# Seventeen Rounds on One Nanobody: A Walk Through the Interface

Our target is a ClbS/DfsB family four-helix bundle protein from Aeromonas, and our binder is a nanobody, numbered sequentially along its chain.

Target sequence: MGIPQDKAELLLVIDTNFGKLLKALQAVPENRVQELAMEGHSKGTSMSVANLVAYLIGWNELVIKWIERDAAGLPVDFPETGFKWNELGRLAQKFYRDYEGLAYPALLARLMAARARIVELIVTRSDDELYGC

Starting binder sequence: QVQLVESGGGLVQAGGSLRLSCAASGSIAGILQMGWYRQAPGKERELVAAIPSFVSSPYYADSVKGRFTISRDNAKNTVYLQMNSLKPEDTAVYYCAARDWDFILAYWGQGTQVTVSS

Structure prediction before any mutation:
Amino acid sequence: MGIPQDKAELLLVIDTNFGKLLKALQAVPENRVQELAMEGHSKGTSMSVANLVAYLIGWNELVIKWIERDAAGLPVDFPETGFKWNELGRLAQKFYRDYEGLAYPALLARLMAARARIVELIVTRSDDELYGC
Amino acid sequence: QVQLVESGGGLVQAGGSLRLSCAASGSIAGILQMGWYRQAPGKERELVAAIPSFVSSPYYADSVKGRFTISRDNAKNTVYLQMNSLKPEDTAVYYCAARDWDFILAYWGQGTQVTVSS
């Protein structure tokens, strides 16, 4: 199995992987989601489960931004405006801050909404638009 | 459980060309981006070129624009880097990399040495 060759295969992979992830995140007790018990995305840092969800939201919404700007014929700054590919630790910290005001149920709802939007964008595109063939 | 295997590195005179290949295998169904990074002695690893599956044009670092071309053969799960007009400054270990849809996981090859002599 290689890189997905068509839209149906891609959608199946996304649905399967996200379903497993969401089930695991939903199992975390809300009173433990702020504990800095996990190794962070930058060397020598720690993160919480809430930080992990914020990171996931940040990346999913960033991918949505890329797709939407490309479709509109607008420039896309990779990975994000003001960040280089060797600065992904800085970007992770930005994501933590961007969503720090959300309680855990709202974080999960935001992540679900971002994933649903990505699926919608995939559904509306042809295989040629997605894979260039 | 993704394996990336680079090939095509070597020694070449300045002004010459090399073509790098990166074959992906294993559980790669969720991979959204493939690309090439390089690391010269004493420097940080830097992105050279990337080809995401959902945007119309590849990304290139400014230092290689017009000289390097990234392409993909989806049927073979292989990404290529055509390097033309090579300069001594291009000397580095070149790594193939892949990232999944959540950017949680990055997969790296073992690297292939490119040496450009003057």

Every structure and every binding effect I describe is computed; plausible as they may be, none has been measured.

## Round 1: positions 28, 30 and 103

The binder is changed by I to E at position 28 and G to L at position 30, both in CDR1, and F to G at position 103 in CDR3. What follows for predicted binding is impairment, so the starting design stays the current lead. Neither version docks in a way the model trusts, so there are no contacts to reason from. What we can say is chemical: E brings a negative charge, and G removes a whole aromatic ring. Three swaps arrive together, so none can be blamed alone.

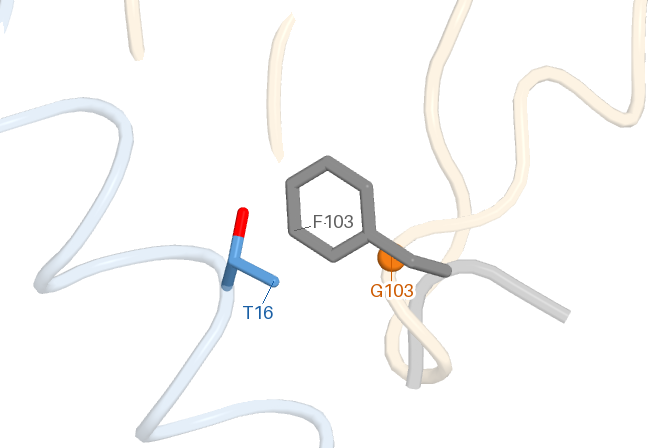
Close-up of F to G at position 103, the old binder laid onto the new pose, with the old side chain in gray, the new one in orange and the target's T16 in blue. Dashes in these pictures mark polar contacts in a single prediction; a bond that most other predictions lack is treated as absent in the text.

## Round 2: positions 28 and 103 again

In this binder, I to N at position 28 together with F to W at position 103 reduces predicted binding. The lead is unchanged. This time 103 keeps an aromatic side chain, only a bulkier one, while 28 turns polar. Either could be the weak point, and with no dependable docked structure before or after, the contacts can't separate them.

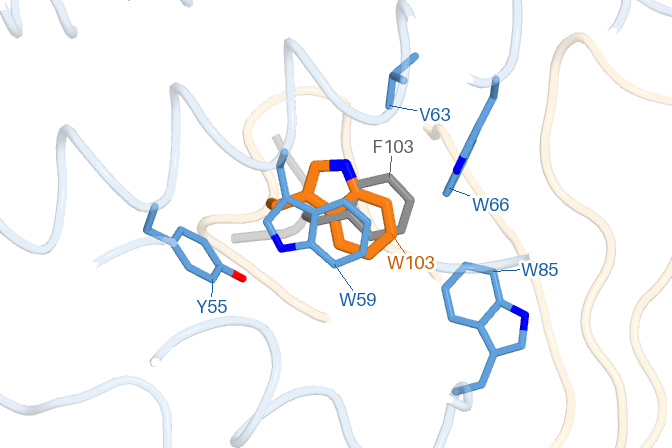
Close-up of F to W at position 103, with the target's Y55, W59, V63, W66 and W85.

## Round 3: position 54

Here is a single swap in CDR2, F to V at position 54; predicted effect: neutral for binding. It is not carried forward. V is smaller than F and has no ring, but it is still nonpolar, which may be why so little changes. That is a guess from chemistry, since the model still commits to no interface.

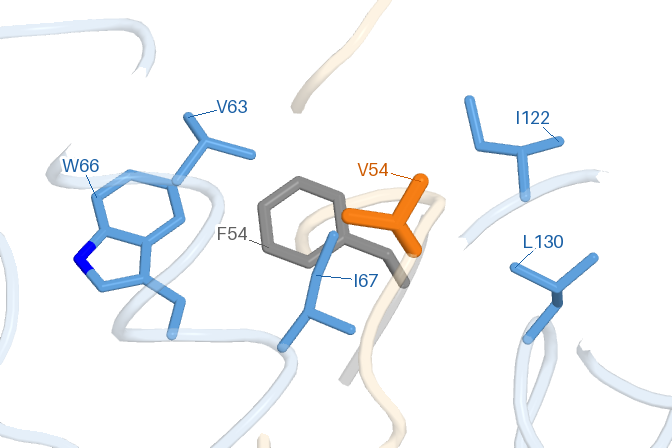
Close-up of F to V at position 54, with the target's V63, W66, I67, I122 and L130.

## Round 4: positions 54 and 103

The binder is changed by F to W at position 54 and F to A at position 103. What follows for predicted binding is impairment, and the current lead stands. One loop gains bulk while the other is cut back to a methyl group. Losing the ring at 103 is a reasonable suspect, but the swaps come as a pair and the docking is too uncertain to settle it.

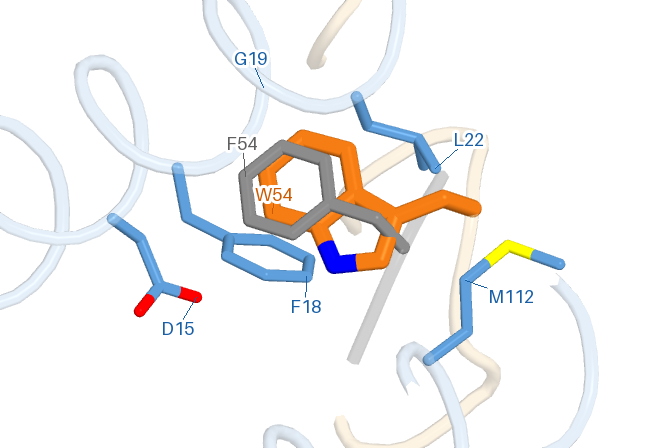
Close-up of F to W at position 54, the old binder laid onto the new pose, with the target's D15, F18, G19, L22 and M112.

## Round 5: positions 29, 33 and 101

In this binder, A to S at position 29, Q to A at position 33 and W to F at position 101 reduce predicted binding. The lead doesn't move. Two swaps are in CDR1 and one is in CDR3. A at 33 gives up most of a side chain, and F at 101 is a smaller aromatic than W. Both mean less surface to offer, though no reliable contacts show which loss matters, if either does.

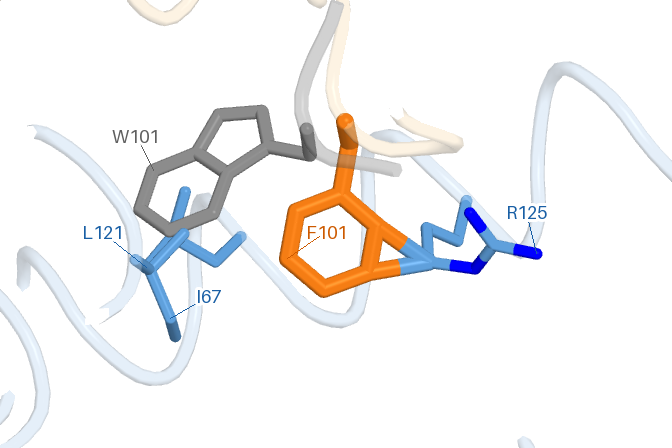
Close-up of W to F at position 101, the old binder laid onto the new pose, with the target's I67, L121 and R125.

## Round 6: positions 54, 59 and 102

The entry is F to L at position 54, Y to N at position 59 and D to N at position 102; predicted effect: neutral for binding. The starting design remains the lead. L keeps 54 nonpolar, N at 59 drops an aromatic ring, and N at 102 removes a negative charge. The sum is flat, but individual effects could be cancelling, and the model gives no trustworthy pose to check.

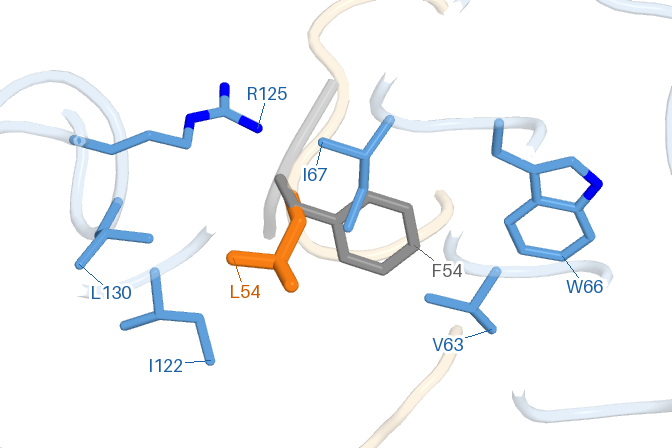
Close-up of F to L at position 54, with the target's V63, W66, I67, I122, R125 and L130.

## Round 7: positions 52 and 101

The binder is changed by P to F at position 52 in CDR2 and W to F at position 101 in CDR3. What follows for predicted binding is enhancement, and this design becomes the current lead. For the first time the contacts can be read. F52 lies against the target's W66, F78 and W85, and F101 sits on I14 and I118. An aromatic ring among aromatic residues is a natural match, so F52 plausibly helps, but the pair isn't separated here.

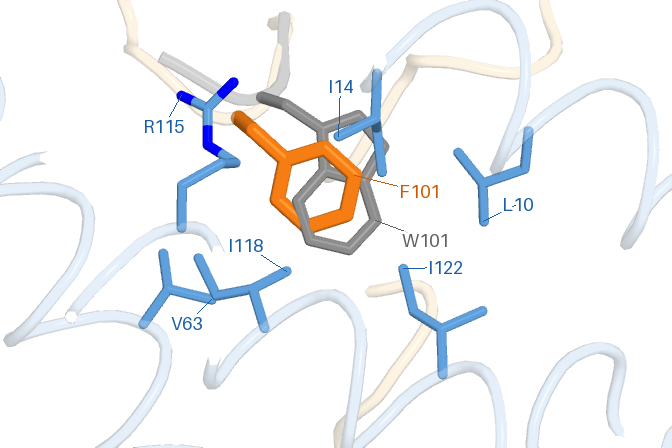
Close-up of W to F at position 101, with the target's L10, I14, V63, R115, I118 and I122.

## Round 8: positions 55 and 56

In this binder, V to I at position 55 together with S to R at position 56 boosts predicted binding. Both swaps join the lead. V55 already rests on the target's W66, I67 and D70, and the larger I55 reaches F78 as well. At 56, the backbone keeps its hydrogen bond to D70, while the one from the S side chain goes. R does put a positive charge near an acidic residue, which may suit this spot.

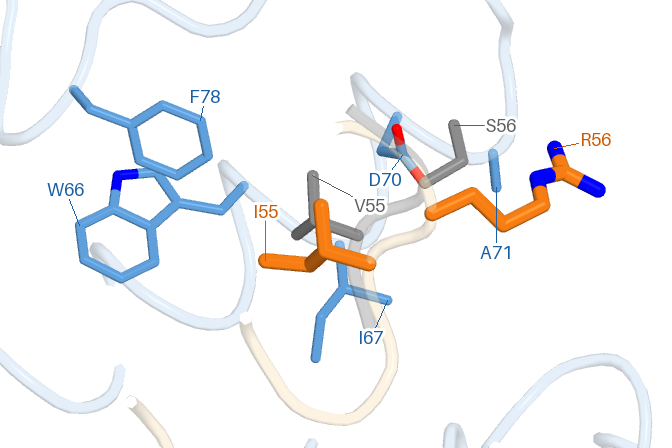
Close-up of V to I at position 55 and S to R at position 56, with the target's W66, I67, D70, A71 and F78.

## Round 9: position 33

A lone swap in CDR1, Q to M at position 33; predicted effect: favorable for binding. It's carried forward. The partner is the same before and after: the target's W85. What changes is the character of the side chain, from a polar amide to a flexible nonpolar chain, which probably sits more comfortably against a large aromatic ring.

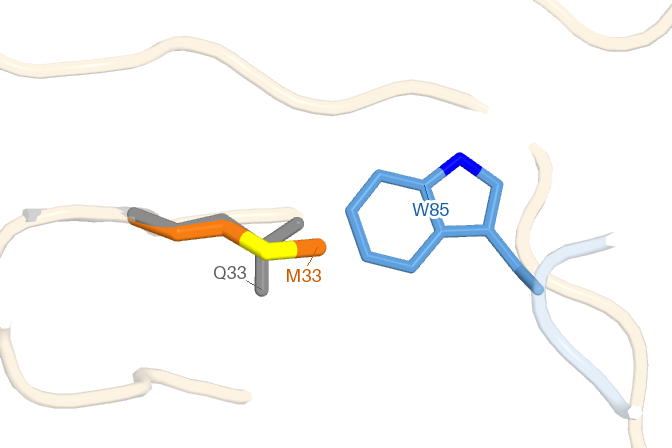
Close-up of Q to M at position 33, with the target's W85.

## Round 10: position 29

The binder is changed by A to T at position 29. What follows for predicted binding is no net effect, so A29 stays in the lead. A29 touches the target's E9 and V13; T29 keeps V13 and lets go of E9. Contact with E9 therefore seems to count for little here.

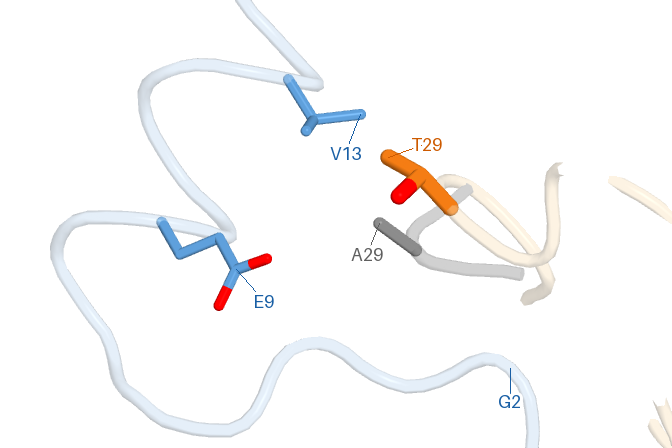
Close-up of A to T at position 29, with the target's G2, E9 and V13.

## Round 11: position 103

In this binder, F to Y at position 103 reduces predicted binding, and the swap is dropped. F103 lies against the target's W59, W66 and W85, and its backbone bonds to Y55. Y103 keeps that bond, W59 and W85, but trades W66 for L88. Elsewhere, S57 loses both its hydrogen bonds to D70. The added hydroxyl may be unwelcome in such a nonpolar pocket.

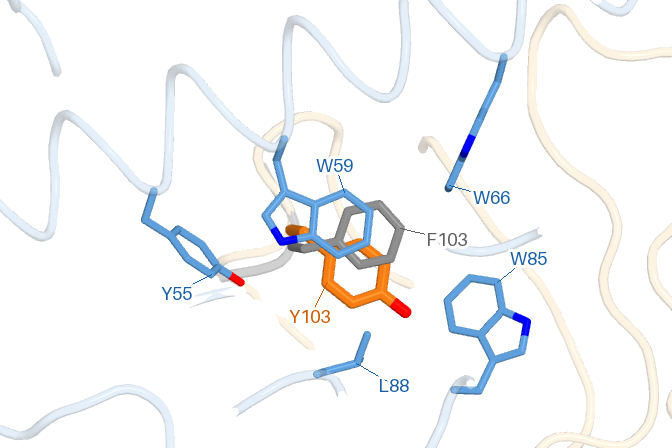
Close-up of F to Y at position 103, with the target's Y55, W59, W66, W85 and L88.

## Round 12: positions 103 and 104

Next come F to V at position 103 and I to V at position 104; predicted effect: strongly unfavorable for binding. The lead holds. V103 keeps only W59, losing W66, W85 and the backbone bond to Y55. V104 has just a faint touch on Y55 and L56, where I104 sat firmly. D102's hydrogen bond to N60 goes too. Two smaller side chains probably leave the pocket underfilled.

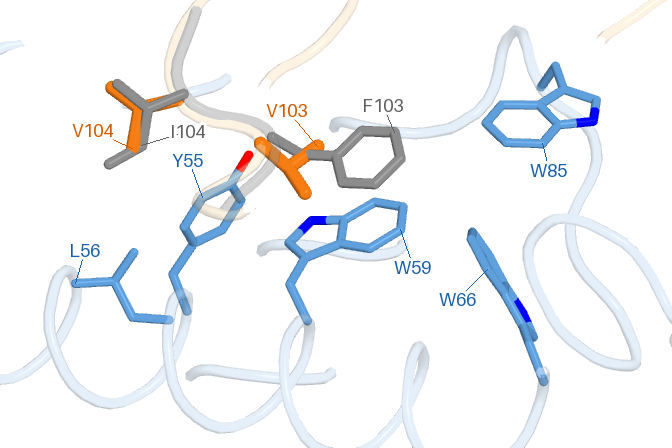
Close-up of F to V at position 103 and I to V at position 104, with the target's Y55, L56, W59, W66 and W85.

## Round 13: positions 56 and 103

The binder is changed by R to K at position 56 and F to V at position 103. What follows for predicted binding is severe impairment, and neither swap is kept. K56 retains the backbone bond to D70. V103 retains its own to Y55, yet again loses W66 and W85, and D102 again loses N60. The missing ring at 103 looks the likelier cause, though K56 isn't cleared.

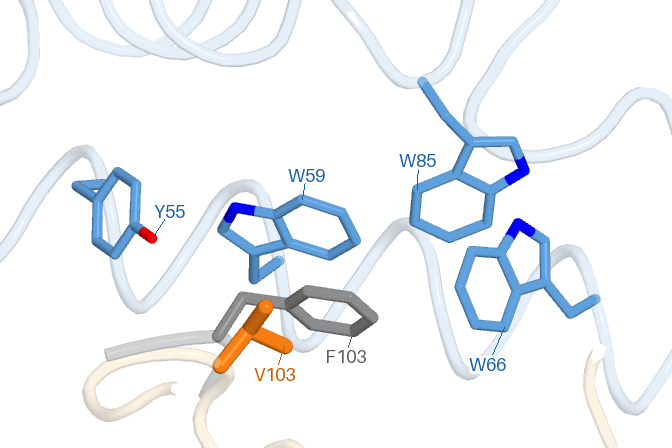
Close-up of F to V at position 103, with the target's Y55, W59, W66 and W85.

## Round 14: positions 54, 57 and 59

In this binder, F to N at position 54, S to R at position 57 and Y to F at position 59 reduce predicted binding. The lead stays put. N54 keeps I67 but loses I122, L130 and a backbone pairing with L130, gaining a backbone bond to R125. R57 swaps hydrogen bonds to D70 for a salt bridge with it, plus a bond to L74's backbone. F59 still covers F78 and W85. Polar N beside nonpolar residues may be the poor fit.

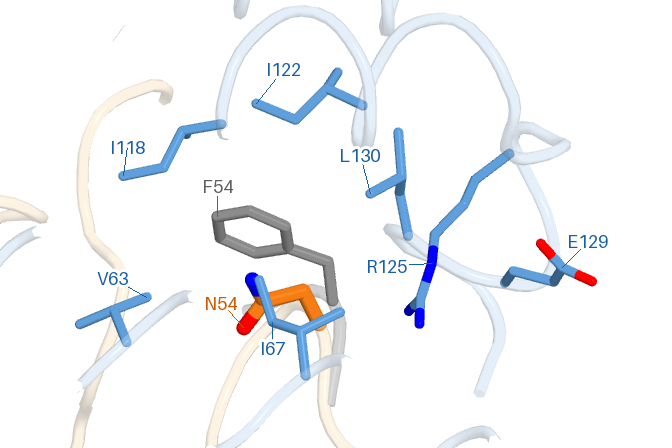
Close-up of F to N at position 54, with the target's V63, I67, I118, I122, R125, E129 and L130.

## Round 15: positions 29, 33 and 102

The entry is A to S at position 29, M to A at position 33 and D to F at position 102; predicted effect: strongly unfavorable for binding. Nothing is kept. S29 gains a hydrogen bond to E9, but A33 loses W85. D102 had bonded to N60 and formed a salt bridge with R115; F102 merely lies against them, along with I14 and F18. F103 also shifts from W85 to V63. Losing a charge partner for R115 is a plausible part of the damage.

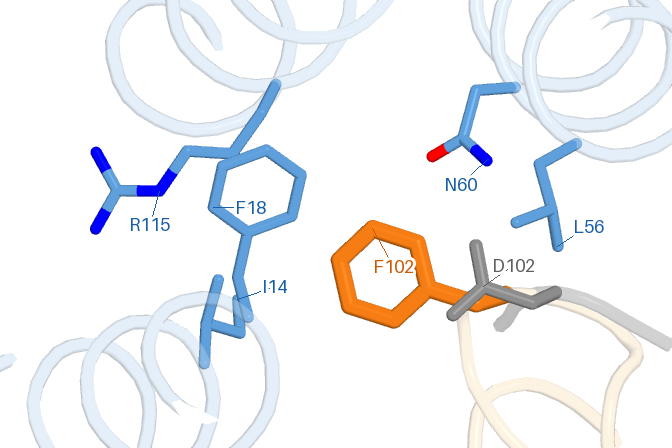
Close-up of D to F at position 102, with the target's I14, F18, L56, N60 and R115.

## Round 16: positions 28, 54 and 101

The binder is changed by I to G at position 28, F to G at position 54 and F to W at position 101. What follows for predicted binding is enhancement, and all three enter the lead. G28's backbone now bonds to N17. G54 gives up its packing, and its backbone pairs with E129 instead of L130. W101 spreads from L10 and I14 onto V63, I67, I118 and I122. The larger ring may repay what F54 gave, though the swaps aren't tested apart.

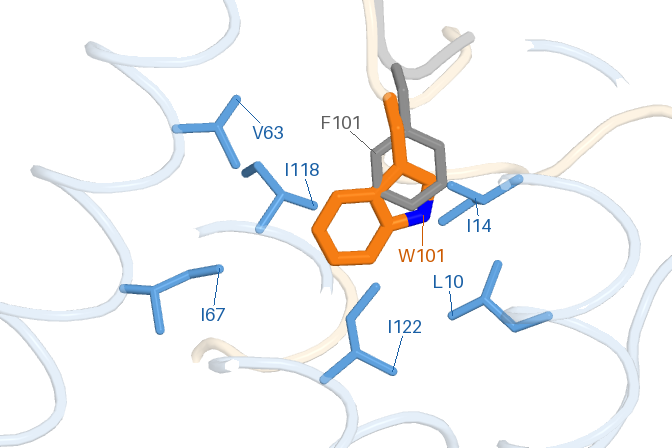
Close-up of F to W at position 101, with the target's L10, I14, V63, I67, I118 and I122.

## Round 17: positions 30 and 53

In this binder, G to S at position 30 together with S to V at position 53 boosts predicted binding, and both are kept. S30 only grazes the target, as G30 did. S53 had a side-chain hydrogen bond to L130's backbone; V53 instead lies on L130 and Y131, and G54's backbone pairs with L130 again. Nonpolar V probably suits that surface, but S30's share is unknown.

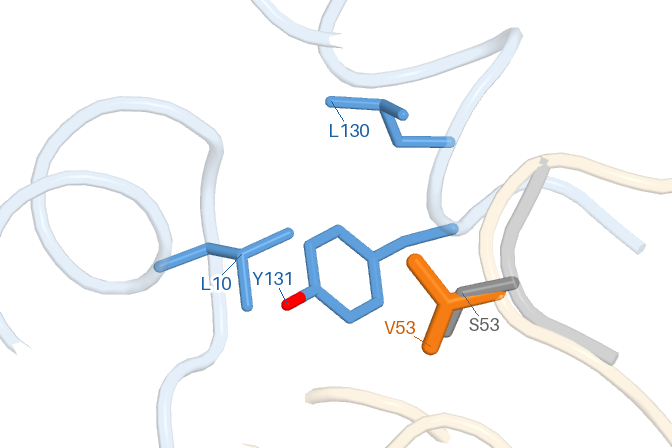
Close-up of S to V at position 53, with the target's L10, L130 and Y131.

## What this target wants from a binder

The last design is the overall best, and its predicted binding is far better than the starting point's.

Final binder sequence: QVQLVESGGGLVQAGGSLRLSCAASGSGASILMMGWYRQAPGKERELVAAIFVGIRSPYYADSVKGRFTISRDNAKNTVYLQMNSLKPEDTAVYYCAARDWDFILAYWGQGTQVTVSS

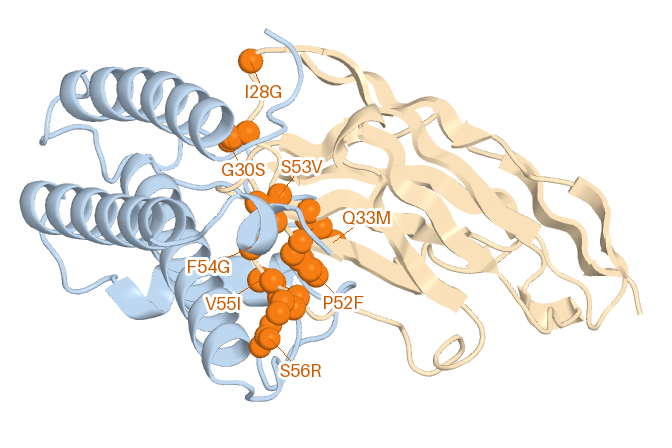
The whole final complex, target in pale blue and binder in pale orange, with the side chains that differ from the start as orange spheres.

The predictions favor a binder that covers the target's nonpolar and aromatic surface and places charge only where a partner waits. Position 103 carries much of the interface: it wants F, against W59, W66 and W85. Y alone is predicted worse, and G, A, V and W all appear in losing combinations. Position 101 favors W in the final setting, reaching L10 through I122, although F served in an earlier lead.

In CDR2, F52 and I55 suit the surface around W66, and V53 suits L130 and Y131, all with the caution that each arrived alongside another swap. Position 54 needs no large side chain once W101 is present; G works there. R56 faces D70, and the final model shows a salt bridge between them. In CDR1, M33 is the clearest lesson, since it improved the prediction on its own against W85.

Keep D102, which pairs with R115 and N60; replacing it with F belonged to a badly losing set, though the N swap was neutral before any clear pose existed. Above all, avoid shrinking 103, and be wary of trimming 33 or putting polar N at 54.